# Editing an antibody Fv against an alphaproteobacterial DNA-binding protein

The target, a DNA-binding protein from Alphaproteobacteria: MLSKPFMTTQEIAELLKVREPTVRSWIHHQELRAIRLGREFRVAVKDLEAFVNEHATRAPSSGRETKDG

The starting Fv, numbered sequentially along each chain: VH: DVKLQESGGGLVQPGGSLKLSCAASGFTVSSFSMSWVRQTPEKRLEWVAYITRGGGNTYYPDTVKGRFTISRDNAKNTLYLQMNSLKEDTAMYYCARGGDSIESPGLMKVWGAGTTVTVSS VL: DIQMTQSPSSLSASLGGKVTITCKASQDIFKELAWYQHKPGKGPRLLIHYADEREPGIPSRFSGSGSGRDYSFSISNLEPEDIATYYCLQVFNPYTFGGGTKLEIK

Backbone model:
């Protein structure tokens, strides 16, 4: 799936089909781990995968219950 | 119905401690980011605590860091704010839930009606 | 820290009229800005997020606009239930509220 050890916020935005500043907001709210390089961020692929898994529907709760949203 | 209900406010002396509760219904607290926000007597709103979905990280502004602790009890579906070493902390305290979408994880979408904390000597 | 300067601090307007409130950020917040209505005895109510996206159930007479550092919020066709205090909130990094605008209808 991902061929690089690190991704930029723009690459993540394109991959997940969200606005690029949304990815930066995830980092600022400590939802997505990143390495800060001055004004830029780099995200390890494994940290992006952990973030995606953490936001999977029903994964951490009861299994069959549908979550709102 | 999605609802939040704060409780545990009251009068406390400077240097004292107080624990606020926020009971949630209509959703599971661990499935959303959650926040505490206060309104000061001057009518300013100030964020004071944030906990990520799943509870992996907590975050605080410098004004309360080290004194306040946000936590949750999943079995009771309840969010908490432990407040220690109280000083200039008189305010109405609200709990708030994040939105449904990962696109706006910091958005505070659903709010309670608040509980009052008064710090006076 | 991102500072938010909200203007004006208070407004008085007539029913059926239009008001505009502004917020200026100390840096670019990339439209990560929300507008809230706050009435006594209730929690804040989210009206608009991402500068211009109304929440479900919010009437079209509420609108927002802006980008970069400069944001505006307007209420047209003012109704009595619009009496409230309004706040902007930047949600880019991590949170800063504007100082609020108390709206009265004369």
């Amino acid at each position: 799936m991902l061929s690089k050890p690190f991704m930029t916020t723009q690459e993540i935005a394109e991959l997940l089909k969200v606005r690029e500043p949304t990815v930066r907001s995830w980092i600022h709210h400590q939802e997505l781990r990143a390495i800060r390089l001055g004004r830029e961020f780099r995200v390890a692929v494994k940290d992006l995968e952990a973030f995606v898994n953490e936001h999977a529907t029903r994964a951490p709760s009861s299994g069959r219950e549908t979550k709102d949203g | 119905d999605v609802k939040l209900q704060e409780s545990g406010g009251g009068l406390v002396q400077p240097g004292g401690s107080l624990k606020l509760s926020c009971a949630a219904s209509g959703f599971t607290v661990s499935s959303f980011s959650m926040s505490w926000v206060r309104q000061t007597p001057e009518k300013r709103l100030e964020w004071v605590a944030y906990i990520t979905r799943g509870g992996g990280n907590t975050y605080y502004p410098d004004t309360v860091k080290g004194r306040f602790t946000i936590s949750r009890d999943n079995a009771k579906n309840t969010l908490y704010l432990q407040m220690n070493s109280l000083k200039e902390d008189t305010a109405m305290y609200y709990c708030a839930r994040g939105g449904d979408s990962i696109e706006s994880p910091g958005l505070m979408k659903v709010w309670g009606a608040g509980t009052t904390v008064t710090v006076s000597s | 820290d991102i500072q938010m300067t909200q203007s004006p601090s208070s407004l008085s307007a007539s029913l059926g009229g239009k008001v505009t409130i502004t917020c200026k950020a100390s840096q670019d917040i990339f439209k990560e800005l929300a507008w809230y209505q706050h009435k006594p005895g209730k929690g804040p109510r989210l009206l608009i997020h991402y500068a211009d996206e109304r929440e479900p159930g919010i009437p079209s007479r509420f609108s927002g606009s802006g980008s970069g550092r400069d944001y505006s919020f307007s209420i047209s066709n003012l109704e009595p239930e619009d009496i409230a205090t309004y706040y902007c909130l930047q949600v880019f990094n991590p949170y800063t509220f504007g100082g609020g605008t108390k709206l009265e209808i004369k």

All structures and binding effects here are computed predictions that experiments would have to confirm.

## Light-chain Asn93Thr

Problem: Is light-chain Asn93Thr, in CDR-L3, predicted to be good or bad for binding?

Solution: Bad. Neither version settles into a reliable pose, so contacts cannot explain the loss. The starting design remains the reference, the best so far.

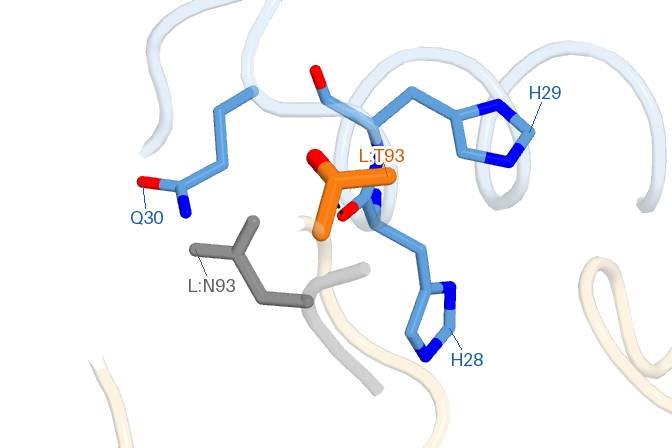
Light-chain Asn93Thr, old binder overlaid on the new pose, with the old side chain gray, the new orange, and target His28, His29 and Gln30 blue. Here and below, any dashes link polar atoms that lie close in one sampled model; the text follows the consensus of the predictions, so the two can differ.

## Heavy-chain Gly106Leu

Problem: Would heavy-chain Gly106Leu, in CDR-H3, be preferred over the reference?

Solution: No; predicted binding is about equal. Leucine rests against target Ser25, Trp26 and His29, but the reference has no dependable pose for comparison. Glycine stays.

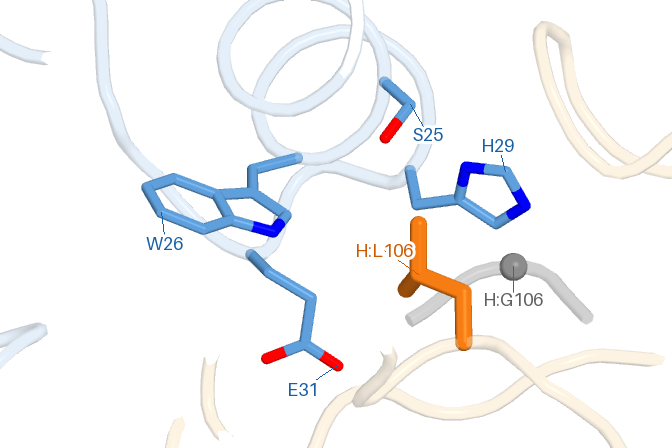
Heavy-chain Gly106Leu with target Ser25, Trp26, His29 and Glu31.

## Light-chain Asn93Tyr

Problem: Is light-chain Asn93Tyr expected to increase affinity?

Solution: No; a decrease is expected. Both poses are uncertain, leaving the cause open. Asparagine outperforms both a branched and an aromatic replacement, and stays.

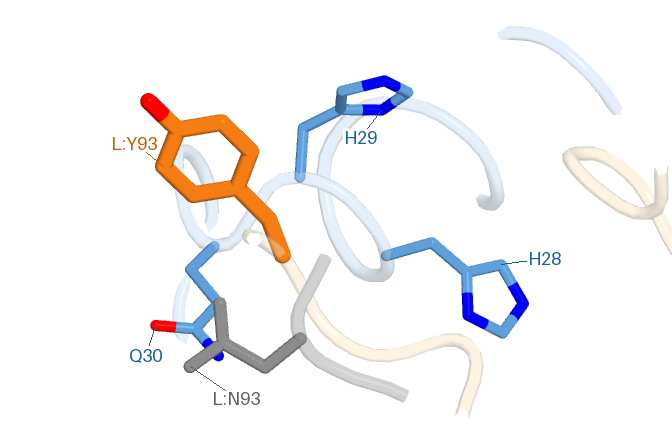
Light-chain Asn93Tyr, old binder overlaid on the new pose, with target His28, His29 and Gln30.

## Heavy-chain Lys109Ala

Problem: Is heavy-chain Lys109Ala, in CDR-H3, predicted to enhance affinity, reduce it or leave it unchanged?

Solution: To enhance it. The Fv now adopts a defined pose, although alanine makes no lasting target contact. Removing the long, charged side chain may act indirectly, through loop shape. This variant becomes the reference.

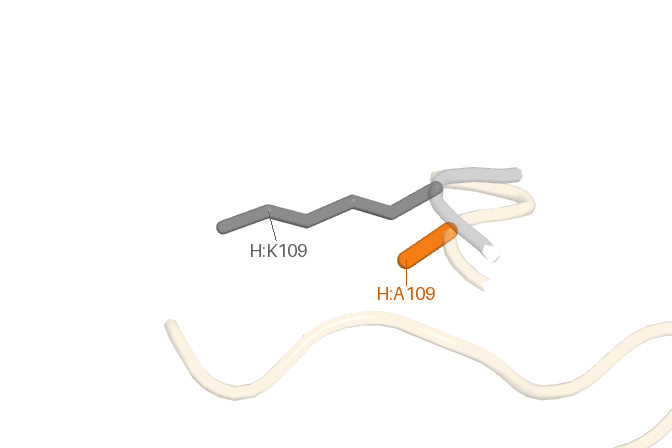
Heavy-chain Lys109Ala, with no target residue near enough to draw.

## Heavy-chain Pro105Asn

Problem: Would heavy-chain Pro105Asn, in CDR-H3, be modelled as affinity-maturing?

Solution: No, it erodes predicted affinity. Proline lies against Thr22, Ser25 and Trp26 on a target helix; with asparagine, the pose becomes uncertain. The ring probably provides both nonpolar contact and loop rigidity, and it is retained.

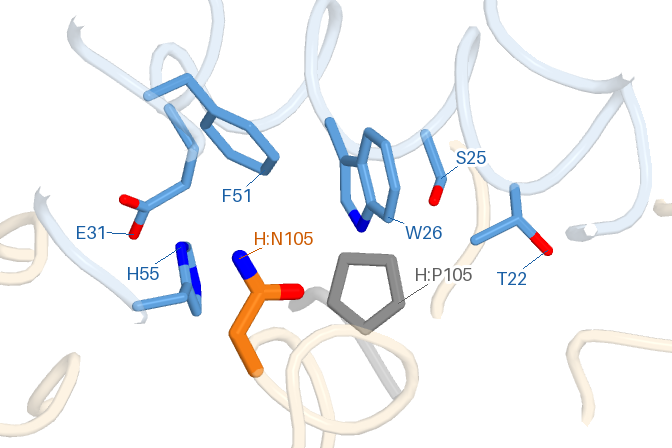
Heavy-chain Pro105Asn with target residues including Thr22, Ser25 and Trp26.

## Heavy-chain Ile102Ser and light-chain Phe30Trp

Problem: Do heavy-chain Ile102Ser (CDR-H3) and light-chain Phe30Trp (CDR-L1) together improve predicted binding?

Solution: No, they make it far worse. The isoleucine packs against target Trp26, Phe51 and His55, and its backbone hydrogen-bonds to Trp26. The phenylalanine meets target Pro21 and Arg24. The variant has no reliable pose. Serine may be too small and polar for the aromatic patch, or tryptophan too bulky, but this trial cannot separate them. Both are dropped.

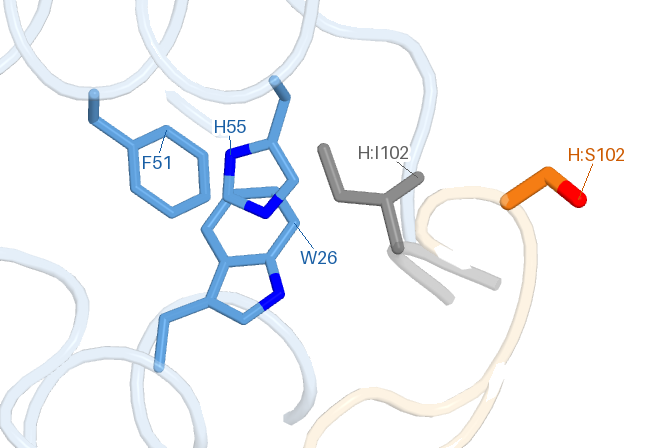
Heavy-chain Ile102Ser, variant overlaid on the earlier pose, with target Trp26, Phe51 and His55.

## Heavy-chain Tyr50Lys

Problem: Is heavy-chain Tyr50Lys, in CDR-H2, predicted to be good or bad for binding?

Solution: Good, by a large margin. Tyrosine packs against target His29 and hydrogen-bonds to its backbone and to target Glu31. Lysine makes just a hydrogen bond to His29. Heavy-chain Pro105 gains contact with that histidine, while light-chain Val91 and Phe92 lose backbone hydrogen bonds to target Ser25. The slimmer side chain may let His29 nestle between the loops. This variant becomes the reference.

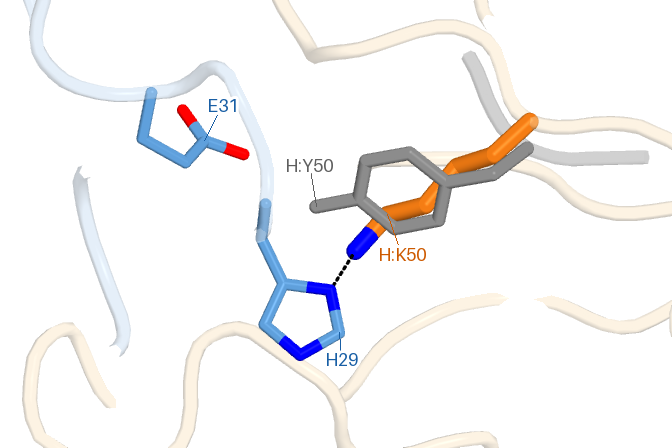
Heavy-chain Tyr50Lys with target His29 and Glu31.

## Heavy-chain Gly55Met and Glu103Ile

Problem: Would a variant with heavy-chain Gly55Met (CDR-H2) and Glu103Ile (CDR-H3) be preferred over the reference?

Solution: Yes, it is predicted to bind better. Methionine, like glycine, only grazes target Glu54. Glutamate lies against target Val18, whereas isoleucine just brushes target Thr22. Removing a charge beside a nonpolar residue could help, but these sparse contacts assign credit to neither edit. Both enter the reference.

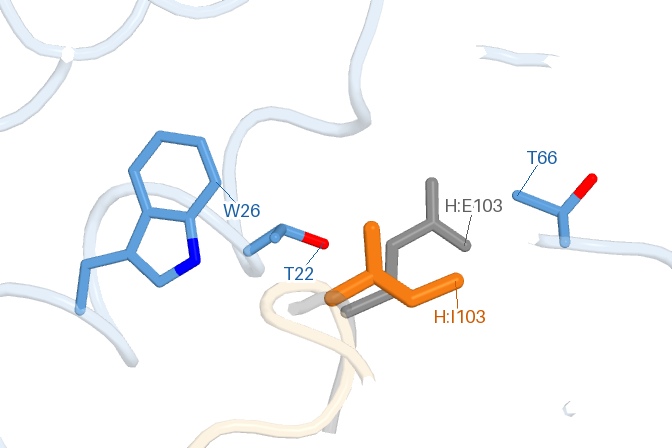
Heavy-chain Glu103Ile, old binder overlaid on the new pose, with target Thr22, Trp26 and Thr66.

## Heavy-chain Arg53Pro

Problem: Is heavy-chain Arg53Pro, in CDR-H2, expected to increase affinity?

Solution: No; a decrease is expected. Arginine leans on target His55, while proline contacts target Glu31 instead. New backbone hydrogen bonds, from heavy-chain Gly54 to target Glu54 and light-chain Phe30 to target Arg19, do not compensate. Arginine's reach may matter, or proline may strain the loop. Arginine stays.

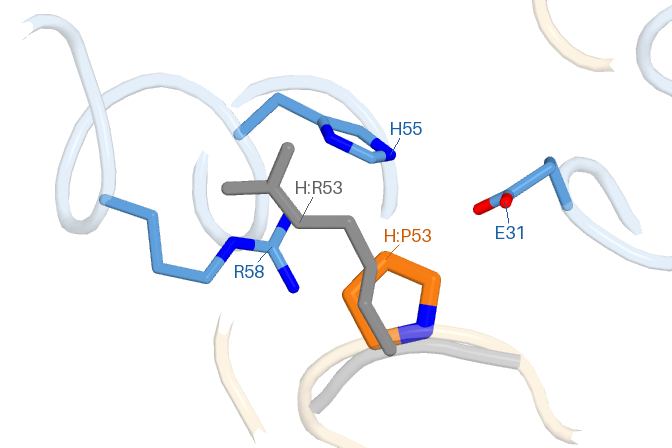
Heavy-chain Arg53Pro with target Glu31, His55 and Arg58.

## Heavy-chain Met55Arg

Problem: How is heavy-chain Met55Arg categorised: affinity-enhancing, affinity-reducing or affinity-neutral?

Solution: Affinity-neutral, as computed. Methionine hardly reaches target Glu54, whereas arginine packs against it and forms a salt bridge. The cost of shedding water from both charges may cancel the attraction. Methionine stays.

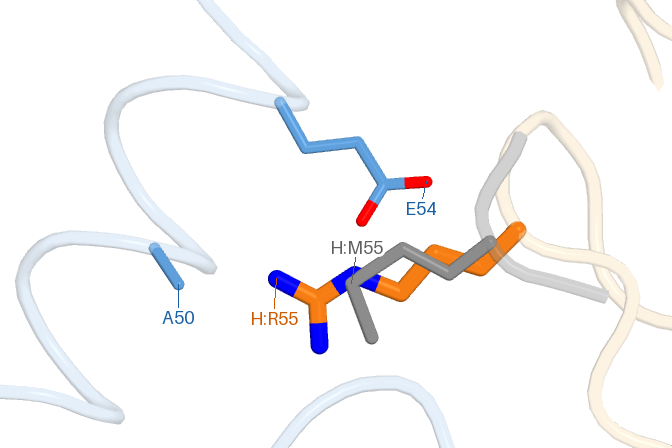
Heavy-chain Met55Arg with target Ala50 and Glu54.

## Heavy-chain Gly106Asp

Problem: Would heavy-chain Gly106Asp be modelled as affinity-maturing?

Solution: No, it sharply erodes predicted affinity. Glycine skims target His29; with aspartate, no dependable pose emerges. In this reference a side chain may crowd the interface, and a negative charge could also repel target Glu31. The edit is dropped.

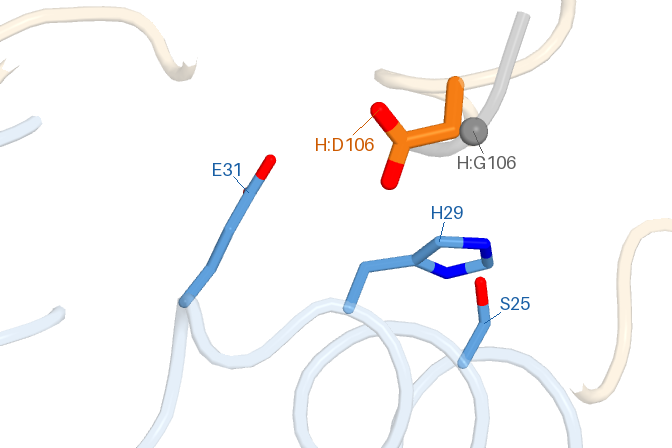
Heavy-chain Gly106Asp with target Ser25, His29 and Glu31.

## Heavy-chain Gly106Leu in the current reference

Problem: Does heavy-chain Gly106Leu improve predicted binding in this background?

Solution: No, it makes it far worse. Where glycine only skims target His29, leucine presses on target Ser25, Trp26 and His29. The pose shifts, and heavy-chain Pro105 loses all three. Heavy-chain Ser33 gains a hydrogen bond and Lys50 a salt bridge to target Glu31, and heavy-chain Arg53 meets target Glu54, without making up the loss.

Leucine appears to displace the proline. Its neutrality in the starting design may reflect the lack of a settled fit to disturb. Glycine stays.

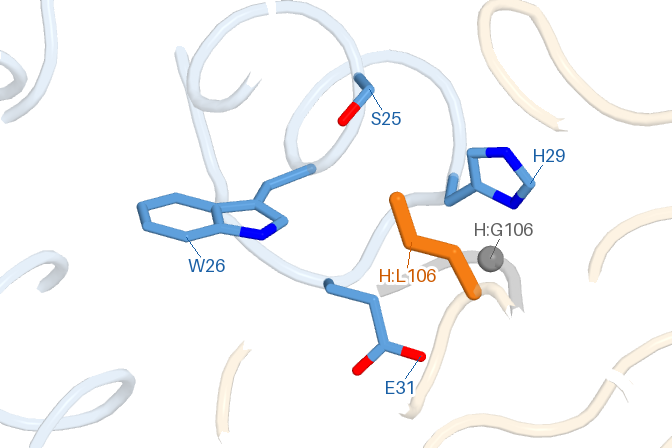
Heavy-chain Gly106Leu, old binder overlaid on the new pose, with target Ser25, Trp26, His29 and Glu31.

## Light-chain Phe30Met

Problem: Is light-chain Phe30Met predicted to be good or bad for binding?

Solution: Bad, by a large margin. Phenylalanine sits against target Pro21 and Arg24, and the methionine variant has no reliable pose. A flat ring of this size probably suits those surfaces better than a flexible chain. Phenylalanine stays.

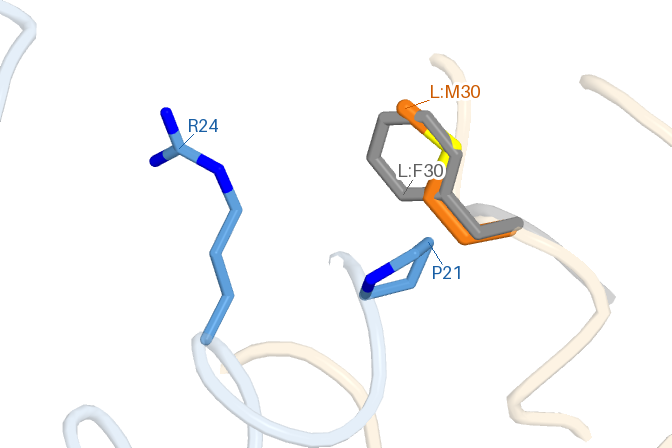
Light-chain Phe30Met with target Pro21 and Arg24.

## Heavy-chain Met55Ile

Problem: Would heavy-chain Met55Ile be preferred over the reference?

Solution: No; neither is predicted to bind better. Both side chains only graze target Glu54, suggesting a tolerant position at the rim. The reference stands.

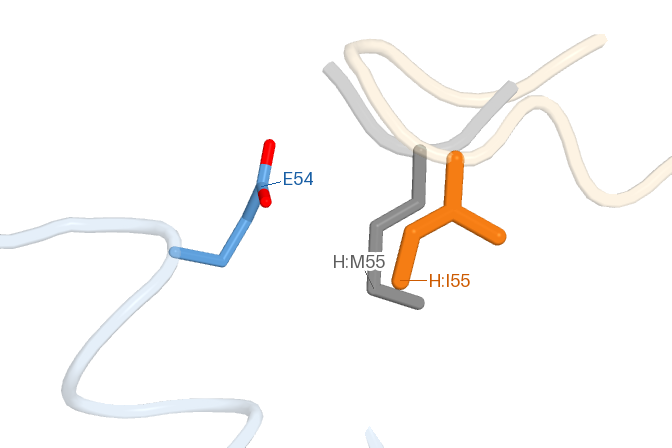
Heavy-chain Met55Ile with target Glu54.

## Heavy-chain Ile103Glu and Gly106Leu

Problem: Are heavy-chain Ile103Glu and Gly106Leu together expected to increase affinity?

Solution: No; a large decrease is expected. Glutamate trades isoleucine's faint contact with target Thr22 for packing against target Val18. Leucine again occupies target Ser25, Trp26 and His29, the pose shifts, and heavy-chain Pro105 loses them. Heavy-chain Ser33 and Lys50 again bond to target Glu31, and heavy-chain Arg53 hydrogen-bonds to the backbone of target Glu54. Leucine alone already causes a large predicted loss, so glutamate's share is unclear. Neither edit is kept.

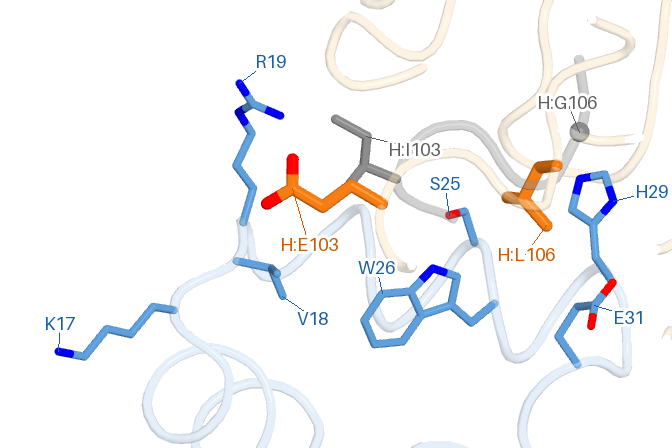
Heavy-chain Ile103Glu and Gly106Leu with target residues including Val18, Ser25, Trp26, His29 and Glu31.

## The best design

The best design carries heavy-chain Tyr50Lys, Gly55Met, Glu103Ile and Lys109Ala. It is predicted to bind far better than the start, with moderate confidence in the modelled interface.

Its sequence: VH: DVKLQESGGGLVQPGGSLKLSCAASGFTVSSFSMSWVRQTPEKRLEWVAKITRGMGNTYYPDTVKGRFTISRDNAKNTLYLQMNSLKEDTAMYYCARGGDSIISPGLMAVWGAGTTVTVSS VL: DIQMTQSPSSLSASLGGKVTITCKASQDIFKELAWYQHKPGKGPRLLIHYADEREPGIPSRFSGSGSGRDYSFSISNLEPEDIATYYCLQVFNPYTFGGGTKLEIK

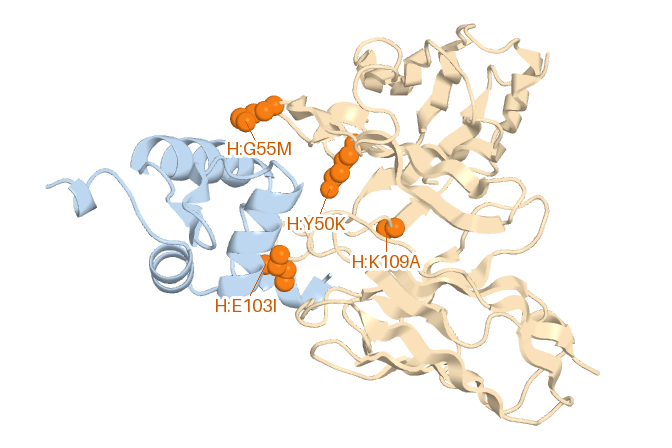
The whole final complex, target pale blue and binder pale orange, with side chains that differ from the start as orange spheres.

## What this target wants

The predictions favor surrounding target His29 with hydrogen bonds and rings: heavy-chain Lys50, Tyr59 and Pro105, light-chain Tyr95, and the backbones of light-chain Val91 and Pro94. Of these, only positions 50 and 105 are tested, favoring lysine over tyrosine and proline over asparagine.

Nonpolar side chains cover the neighboring surfaces. Heavy-chain Pro105 also meets target Ser25 and Trp26, heavy-chain Ile102 meets target Trp26, Phe51 and His55, and light-chain Phe30 and Phe92 meet target Pro21 and Arg24. The models also favor light-chain Asn93, which hydrogen-bonds to target His28, a long heavy-chain Arg53 reaching target His55, and a small alanine at heavy-chain 109. Heavy-chain 55 accepts methionine, isoleucine or arginine about equally.

The predictions argue against replacing light-chain Phe30 with methionine, or heavy-chain Gly106 with leucine or aspartate once the pose is established. New salt bridges to target Glu31 or Glu54 bring no net predicted gain in these trials, so preserving the fit around target Trp26 and His29 appears to matter more.